Biochemist: The binder covers a patch of loops and helices on a flavodoxin-like domain-containing protein from Archaea.

The target is: MLGEAMTNKTLVAYFTKGGASEEYAKVIAETLTANDLAVEMRNLAHDIPDVATFDTVVLGTGVRMFRVYRRWRKVLKQKALRDKRLFIFLSSGTAIEDPDKAVEKFLRPLMDKYGLKPTLLISFPGKIPEKWAKLDSEKETMKPEKAKAWAEKIAGQVQGKHV

The starting 68-residue minibinder is: GSEELDELVEAAEFYAAFSAELGELYKQGEEIFNAVTSEEEKEKLEEEFAKAFEENPEKFKELIKKLQ

Co-folded model of the target and the binder:
């Protein structure tokens, strides 16, 4: 009976080598679960799920040199994505000062290329690997509270609440 | 590849946004990358820049001069 109260199947899928998108994906998945969504969290490094089996799809990635990861880009080729409630996030250094620029630079061209119209696009600040961080100028840059707030908006959209 | 190397390559865009000097070099590399239309050449360039970035900023700068 409890499983029947969770009617929306939600995928939170991510790909990252630096770990920032994984941390944000965990916060997002936890927040959506707290809002009674049935959430499945997937690391795309291990397998690429068939998005057709989900009602809501949240995709997240980082940047490898000049573009988002190729393996993450392959998910965008699934035609079933066009029929989903789609939400996309990016972890980036650009988002520290200009998250809208990060979205326009790294995500928007792919949305145009694949004809995708996500309900929300966002970029969150990425992180510097601890090994490379010095003290003052490399403090913790991640903003998990922003990912939580964003996931609350997702839950509202999925459950018919106003934004 | 080690997780350290993978983490470093993902951080390249981050360092570029964080450091004025590395940001200028990254911008120049990005302009070279965007001028190429072949996907095969783009992948080669990304890997060359990733390799140079892994070694040190001077190698990154040398690669930019070579390709300009």
């Amino acid at each position: 009976m409890l499983g029947e109260a969770m009617t929306n199947k939600t995928l939170v899928a991510y790909f990252t080598k630096g770990g920032a998108s994984e941390e944000y994906a965990k916060v997002i998945a936890e927040t959506l679960t707290a809002n009674d969504l049935a959430v499945e969290m997937r690391n795309l490094a291990h397998d690429i799920p068939d998005v057709a089996t989900f009602d809501t799809v949240v995709l997240g990635t980082g940047v490898r040199m000049f573009r988002v990861y190729r393996r993450w880009r392959k998910v965008l080729k699934q035609k079933a994505l066009r029929d989903k409630r789609l939400f996309i996030f990016l972890s980036s250094g650009t988002a520290i000062e200009d998250p809208d620029k990060a979205v326009e630079k790294f995500l928007r061209p792919l949305m145009d290329k694949y004809g995708l119209k996500p309900t929300l696009l966002i970029s969150f600040p990425g992180k510097i690997p601890e090994k490379w961080a010095k003290l003052d100028s490399e403090k913790e840059t991640m903003k998990p509270e922003k990912a939580k707030a964003w996931a609350e908006k997702i839950a509202g959209q999925v459950q018919g609440k106003h934004v | 590849g080690s997780e350290e190397l993978d983490e470093l390559v993902e951080a390249a865009e981050f360092y570029a946004a964080f450091s004025a000097e590395l940001g200028e070099l990254y911008k120049q590399g990005e302009e070279i990358f965007n001028a190429v239309t072949s996907e095969e050449e783009k992948e080669k360039l990304e890997e060359e820049f990733a390799k140079a970035f892994e070694e040190n900023p001077e190698k990154f700068k040398e690669l930019i001069k070579k390709l300009q």

What does that surface offer?

Structural biologist: Exposed backbone around G18 and G93, hydrophobic side chains including M65, F66, I128 and W132, and a basic stretch from R64 to R73. Every structure and outcome here is computed, not measured.

Biochemist: After E10S/F14I/F49T, does the binder attach better?

Structural biologist: No, it is predicted to attach about as before. S10 gives up hydrogen bonds to the target's T16, Y69 and the backbone of K17 and G18. I14 loses target I96 and T141, and T49 loses M65. The contacts don't explain why this costs so little. The starting design remains the current lead.

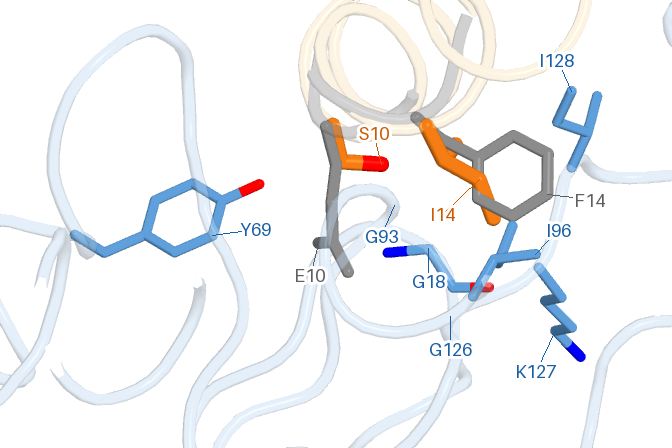
F14I and E10S near target G18, Y69, G93 and I128, with old side chains gray, new ones orange and target residues blue. The close-ups each come from a single predicted structure, whose polar contacts are dashed; the text follows the consensus of the predictions, so the two can differ.

Biochemist: What's the likely effect of A17S/F33W/F60W?

Structural biologist: A predicted loss in binding. The tryptophans keep the phenylalanines' target partners, M65, F66 and R67, but S17 leaves target G93, and binder E10 loses its hydrogen bonds to target T16, K17 and G18. No single swap can be blamed.

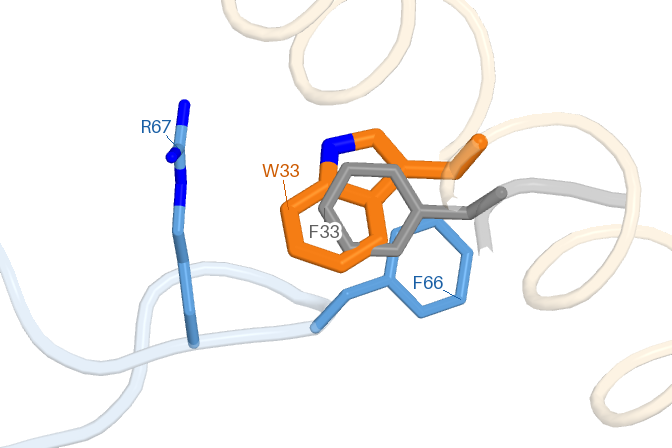
F33W beside target F66 and R67.

Biochemist: What does K42S/F53L do to target engagement?

Structural biologist: Weaker engagement is expected. Binder position 42 only grazes the target either way, while L53 loses the phenylalanine's contact with target M65. Less hydrophobic cover for that methionine may be the cost.

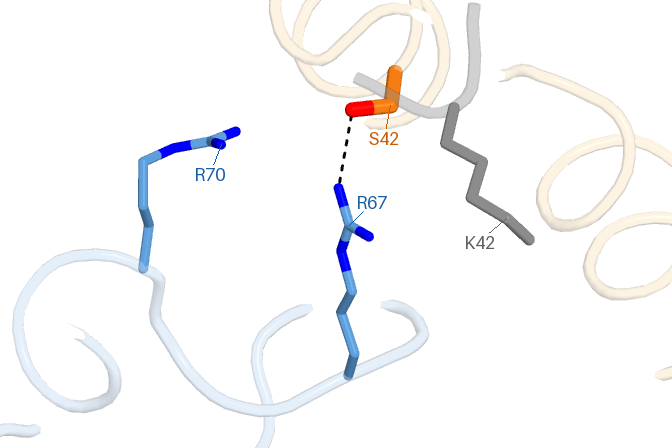
K42S beside target R67 and R70.

Biochemist: Is D6E/E7D/E43D an upgrade?

Structural biologist: No, more of a predicted sidegrade, so it isn't kept. D43 adds salt bridges to target R67 and R73, but E6 lacks the bridge to target K17, and D7 loses target G18. The gains and losses may cancel.

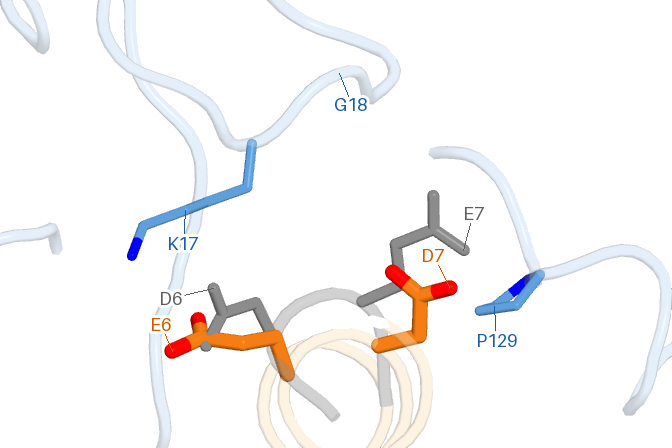
E7D and D6E near target K17, G18 and P129.

Biochemist: Does the binder attach better with E13N/F14V/L22I?

Structural biologist: Yes, it is predicted to attach far better, and this becomes the current lead. On the first helix, N13 keeps the hydrogen bonds to target G93 and T94 without glutamate's charge. V14 still rests against target G93 and G126 through I128, while binder A17 gains target I96, which F14 used to touch. Smaller side chains may let the helix settle more comfortably. Binder I22 makes no lasting contact, though this trial can't apportion credit.

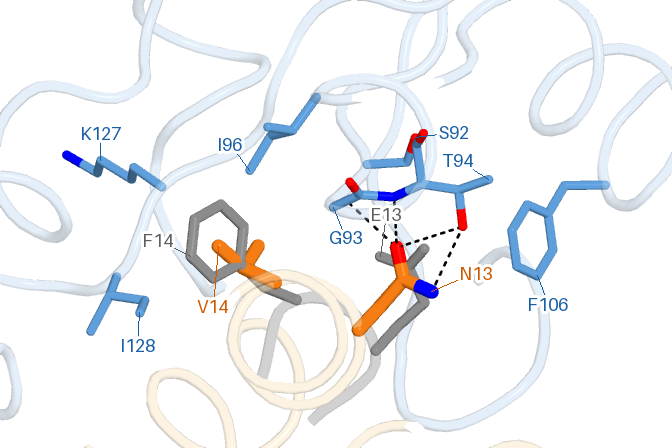
E13N and F14V near target G93, T94, I96 and I128.

Biochemist: What effect should V14F/G29I/E43W have?

Structural biologist: A large predicted loss in binding, with no reliable placement of the binder to read contacts from. In the current lead, V14 lies against target G93, G29 skims target F66, and E43 pairs with target R70. Added bulk or the lost charge could be responsible.

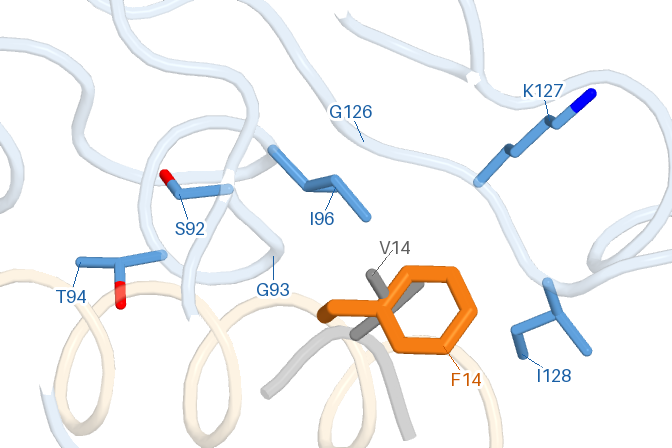
V14F laid onto the earlier pose, near target G93, I96 and I128.

Biochemist: Predict the consequence of V14F/F18M/E46F for engagement.

Structural biologist: Much weaker predicted engagement, and the binder shifts. F14 trades target G126 and K127 for I96 and E97, while M18 loses nearly all the phenylalanine's packing. F46 gives up a salt bridge with target R67 to lie against R64 and M65. Both trials restoring F14 fare badly, which suggests crowding there without proving it.

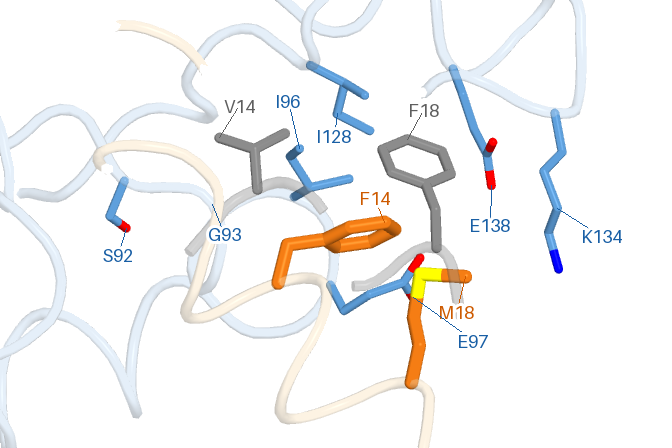
V14F and F18M near target G93, I96, E97 and E138.

Biochemist: Is F18V an upgrade?

Structural biologist: Yes, a predicted upgrade, and it joins the current lead. Binder F18 touches target I96, I128, S137, E138 and T141, whereas valine keeps only S137. However, binder Y15 gains target E138, and binder A17 gains target G93. Removing the ring may help its neighbours seat, so a residue's own contacts can be a poor guide to its worth.

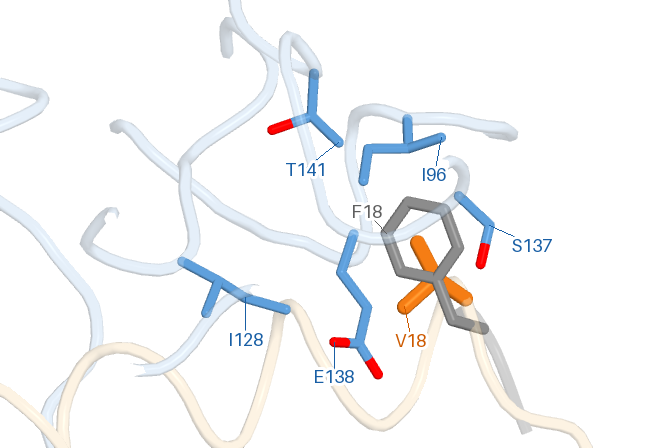
F18V near target I96, I128, S137 and E138.

Biochemist: Does E10K/A12I make the binder attach better?

Structural biologist: No, it is predicted to attach far less well, in a shifted position. K10 loses glutamate's hydrogen bonds to target T16, K17, G18 and Y69, and I12 loses alanine's contact with target M65. Lysine cannot accept hydrogen bonds from those hydroxyls and backbone amides, and isoleucine may be too bulky.

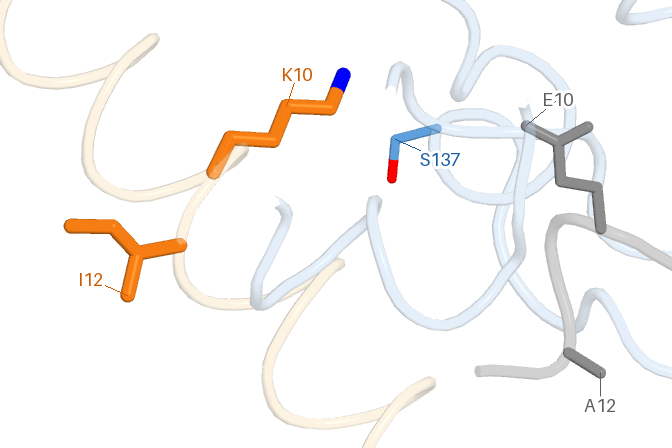
E10K and A12I near target S137, with the old binder laid onto the new pose.

Biochemist: What's the likely effect of D6E/V14I?

Structural biologist: A large loss in computed binding. E6 still touches target K17 but loses the salt bridge to R64. I14 has the same partners as valine, yet binder A11 loses target I128 and binder E7 loses K131 and W132. The extra carbon at 14 may nudge the helix, although the swaps aren't separated.

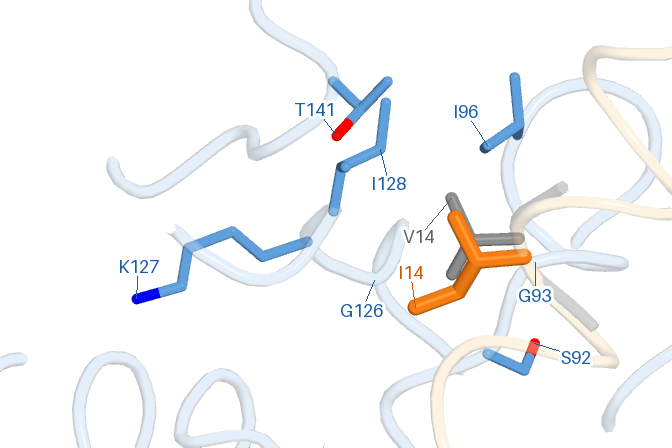
V14I near target G93, G126, K127 and I128.

Biochemist: How does E10D/E39D affect engagement?

Structural biologist: Much weaker engagement is predicted. D39 keeps the salt bridge to target R67. D10 still bonds to target T16 and Y69 but misses the backbone of K17 and G18, plausibly because it is too short. Serine at 10 is tolerated in the first trial, though, so the value of those bonds may depend on the surrounding sequence.

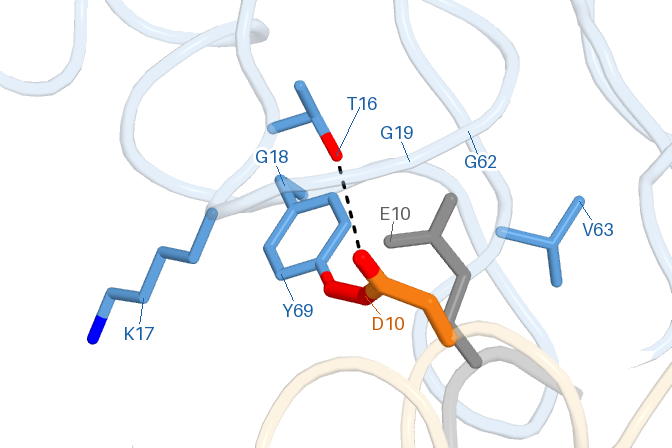
E10D near target T16, K17, G18 and Y69.

Biochemist: Is V14K/V18L/F33W an upgrade?

Structural biologist: No, a large predicted downgrade. The binder moves, and neither K14 nor L18 holds a contact, while W33 stays on target F66 and R67. A long, charged lysine probably suits valine's snug site by target G93 and I128 poorly.

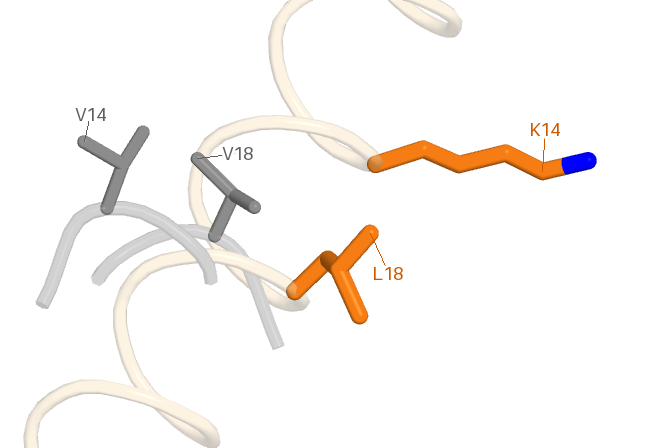
V14K and V18L, with the old binder laid onto the new pose.

Biochemist: After D6E/G29A, does it attach better?

Structural biologist: Yes, modelled attachment improves, and both swaps enter the current lead. On the second helix, A29 sets a methyl against target F66, which glycine hardly reaches. E6 keeps target K17 and, this time, the salt bridge to R64. The new packing is a plausible cause. The result also points to V14I as the likelier culprit in D6E/V14I.

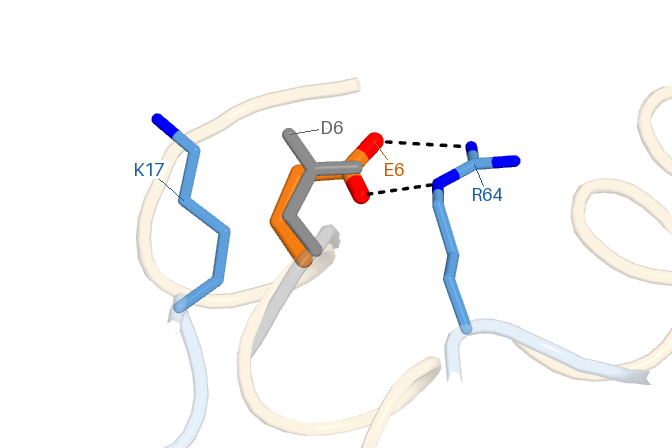
D6E beside target K17 and R64.

Biochemist: What should N13E/N56H do to binding?

Structural biologist: A loss is predicted. Binder position 56, in a loop, has no stable contact either way. E13 keeps the hydrogen bonds to target G93 and T94 and adds packing with S92, G93 and F106. Partly burying a charge may cost more than that packing returns.

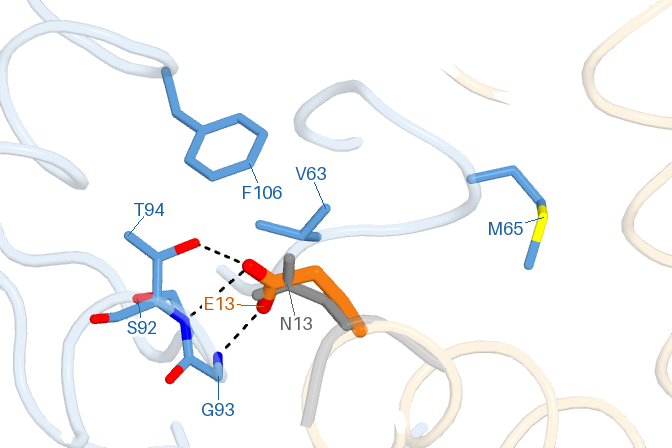
N13E near target S92, G93, T94 and F106.

Biochemist: What does A17P mean for engagement?

Structural biologist: Much weaker engagement is expected. Alanine nestles against target G93 and I96, whereas proline ends up at S137 as the binder shifts. Binder E4 and E6 also lose target K131 and K17, respectively. Proline lacks the amide hydrogen a helix needs, so it probably distorts the first helix.

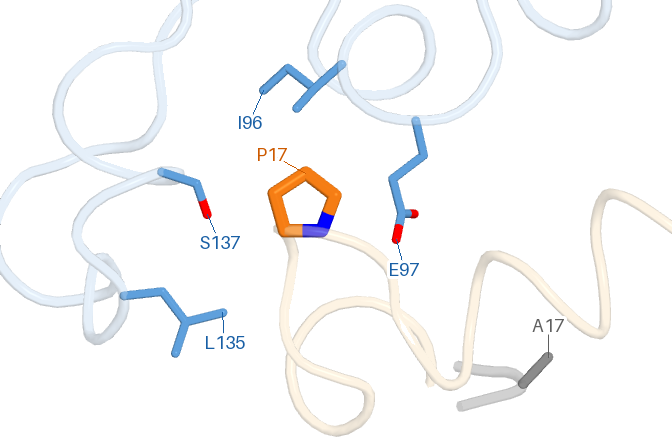
A17P near target I96, E97, L135 and S137, with the old binder laid onto the new pose.

Biochemist: Is A50L an upgrade?

Structural biologist: No, a predicted downgrade. On the third helix, leucine adds target R64 to alanine's contact with M65, but binder A11 loses target I128 and binder E46 stops packing against R67. The extra bulk may disturb the fit elsewhere.

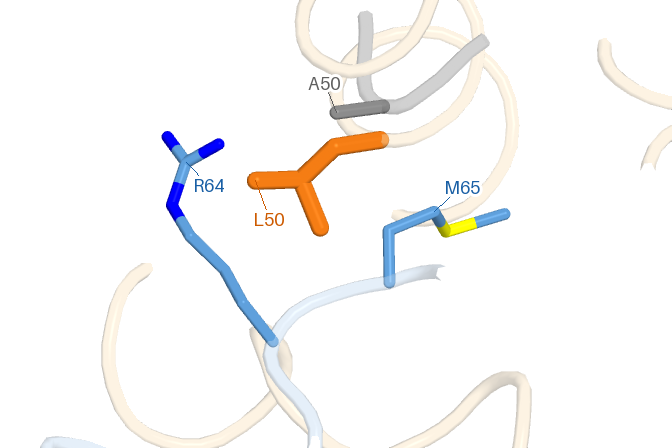
A50L beside target R64 and M65.

Biochemist: Which design is best overall?

Structural biologist: The one carrying D6E/E13N/F14V/F18V/L22I/G29A, which has a confidently modelled interface and is predicted to bind far better than the start.

Its sequence is: GSEELEELVEAANVYAAVSAEIGELYKQAEEIFNAVTSEEEKEKLEEEFAKAFEENPEKFKELIKKLQ

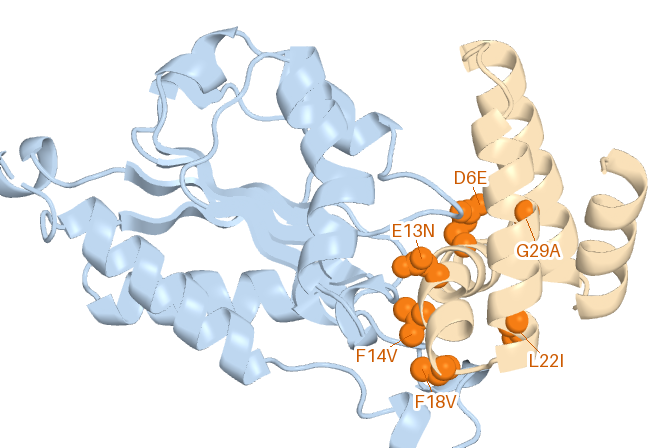
The whole final complex, with the target pale blue, the binder pale orange and side chains that differ from the start as orange spheres.

Biochemist: So what does this target want from a binder?

Structural biologist: The predictions favor a first helix that lies close to the target's loops. Glutamate at binder position 10 reaches target T16, Y69 and the backbone of K17 and G18, while neutral asparagine at 13 bonds to G93 and T94. Compact side chains suit the region by target I96 and I128: valine at 14 and 18, and alanine at 17.

Around target M65 and F66, the favored designs keep a hydrophobic cradle of binder Y26, F33, F49 and F60, with alanines at 12, 29 and 50. Binder glutamates at 6, 39, 43, 46 and 47 meet the target's arginines.

The predictions argue against proline at binder position 17, phenylalanine at 18 and leucine at 50. Less certainly, since these swaps come with others, they disfavor lysine or aspartate at 10, glutamate at 13 and side chains larger than valine at 14.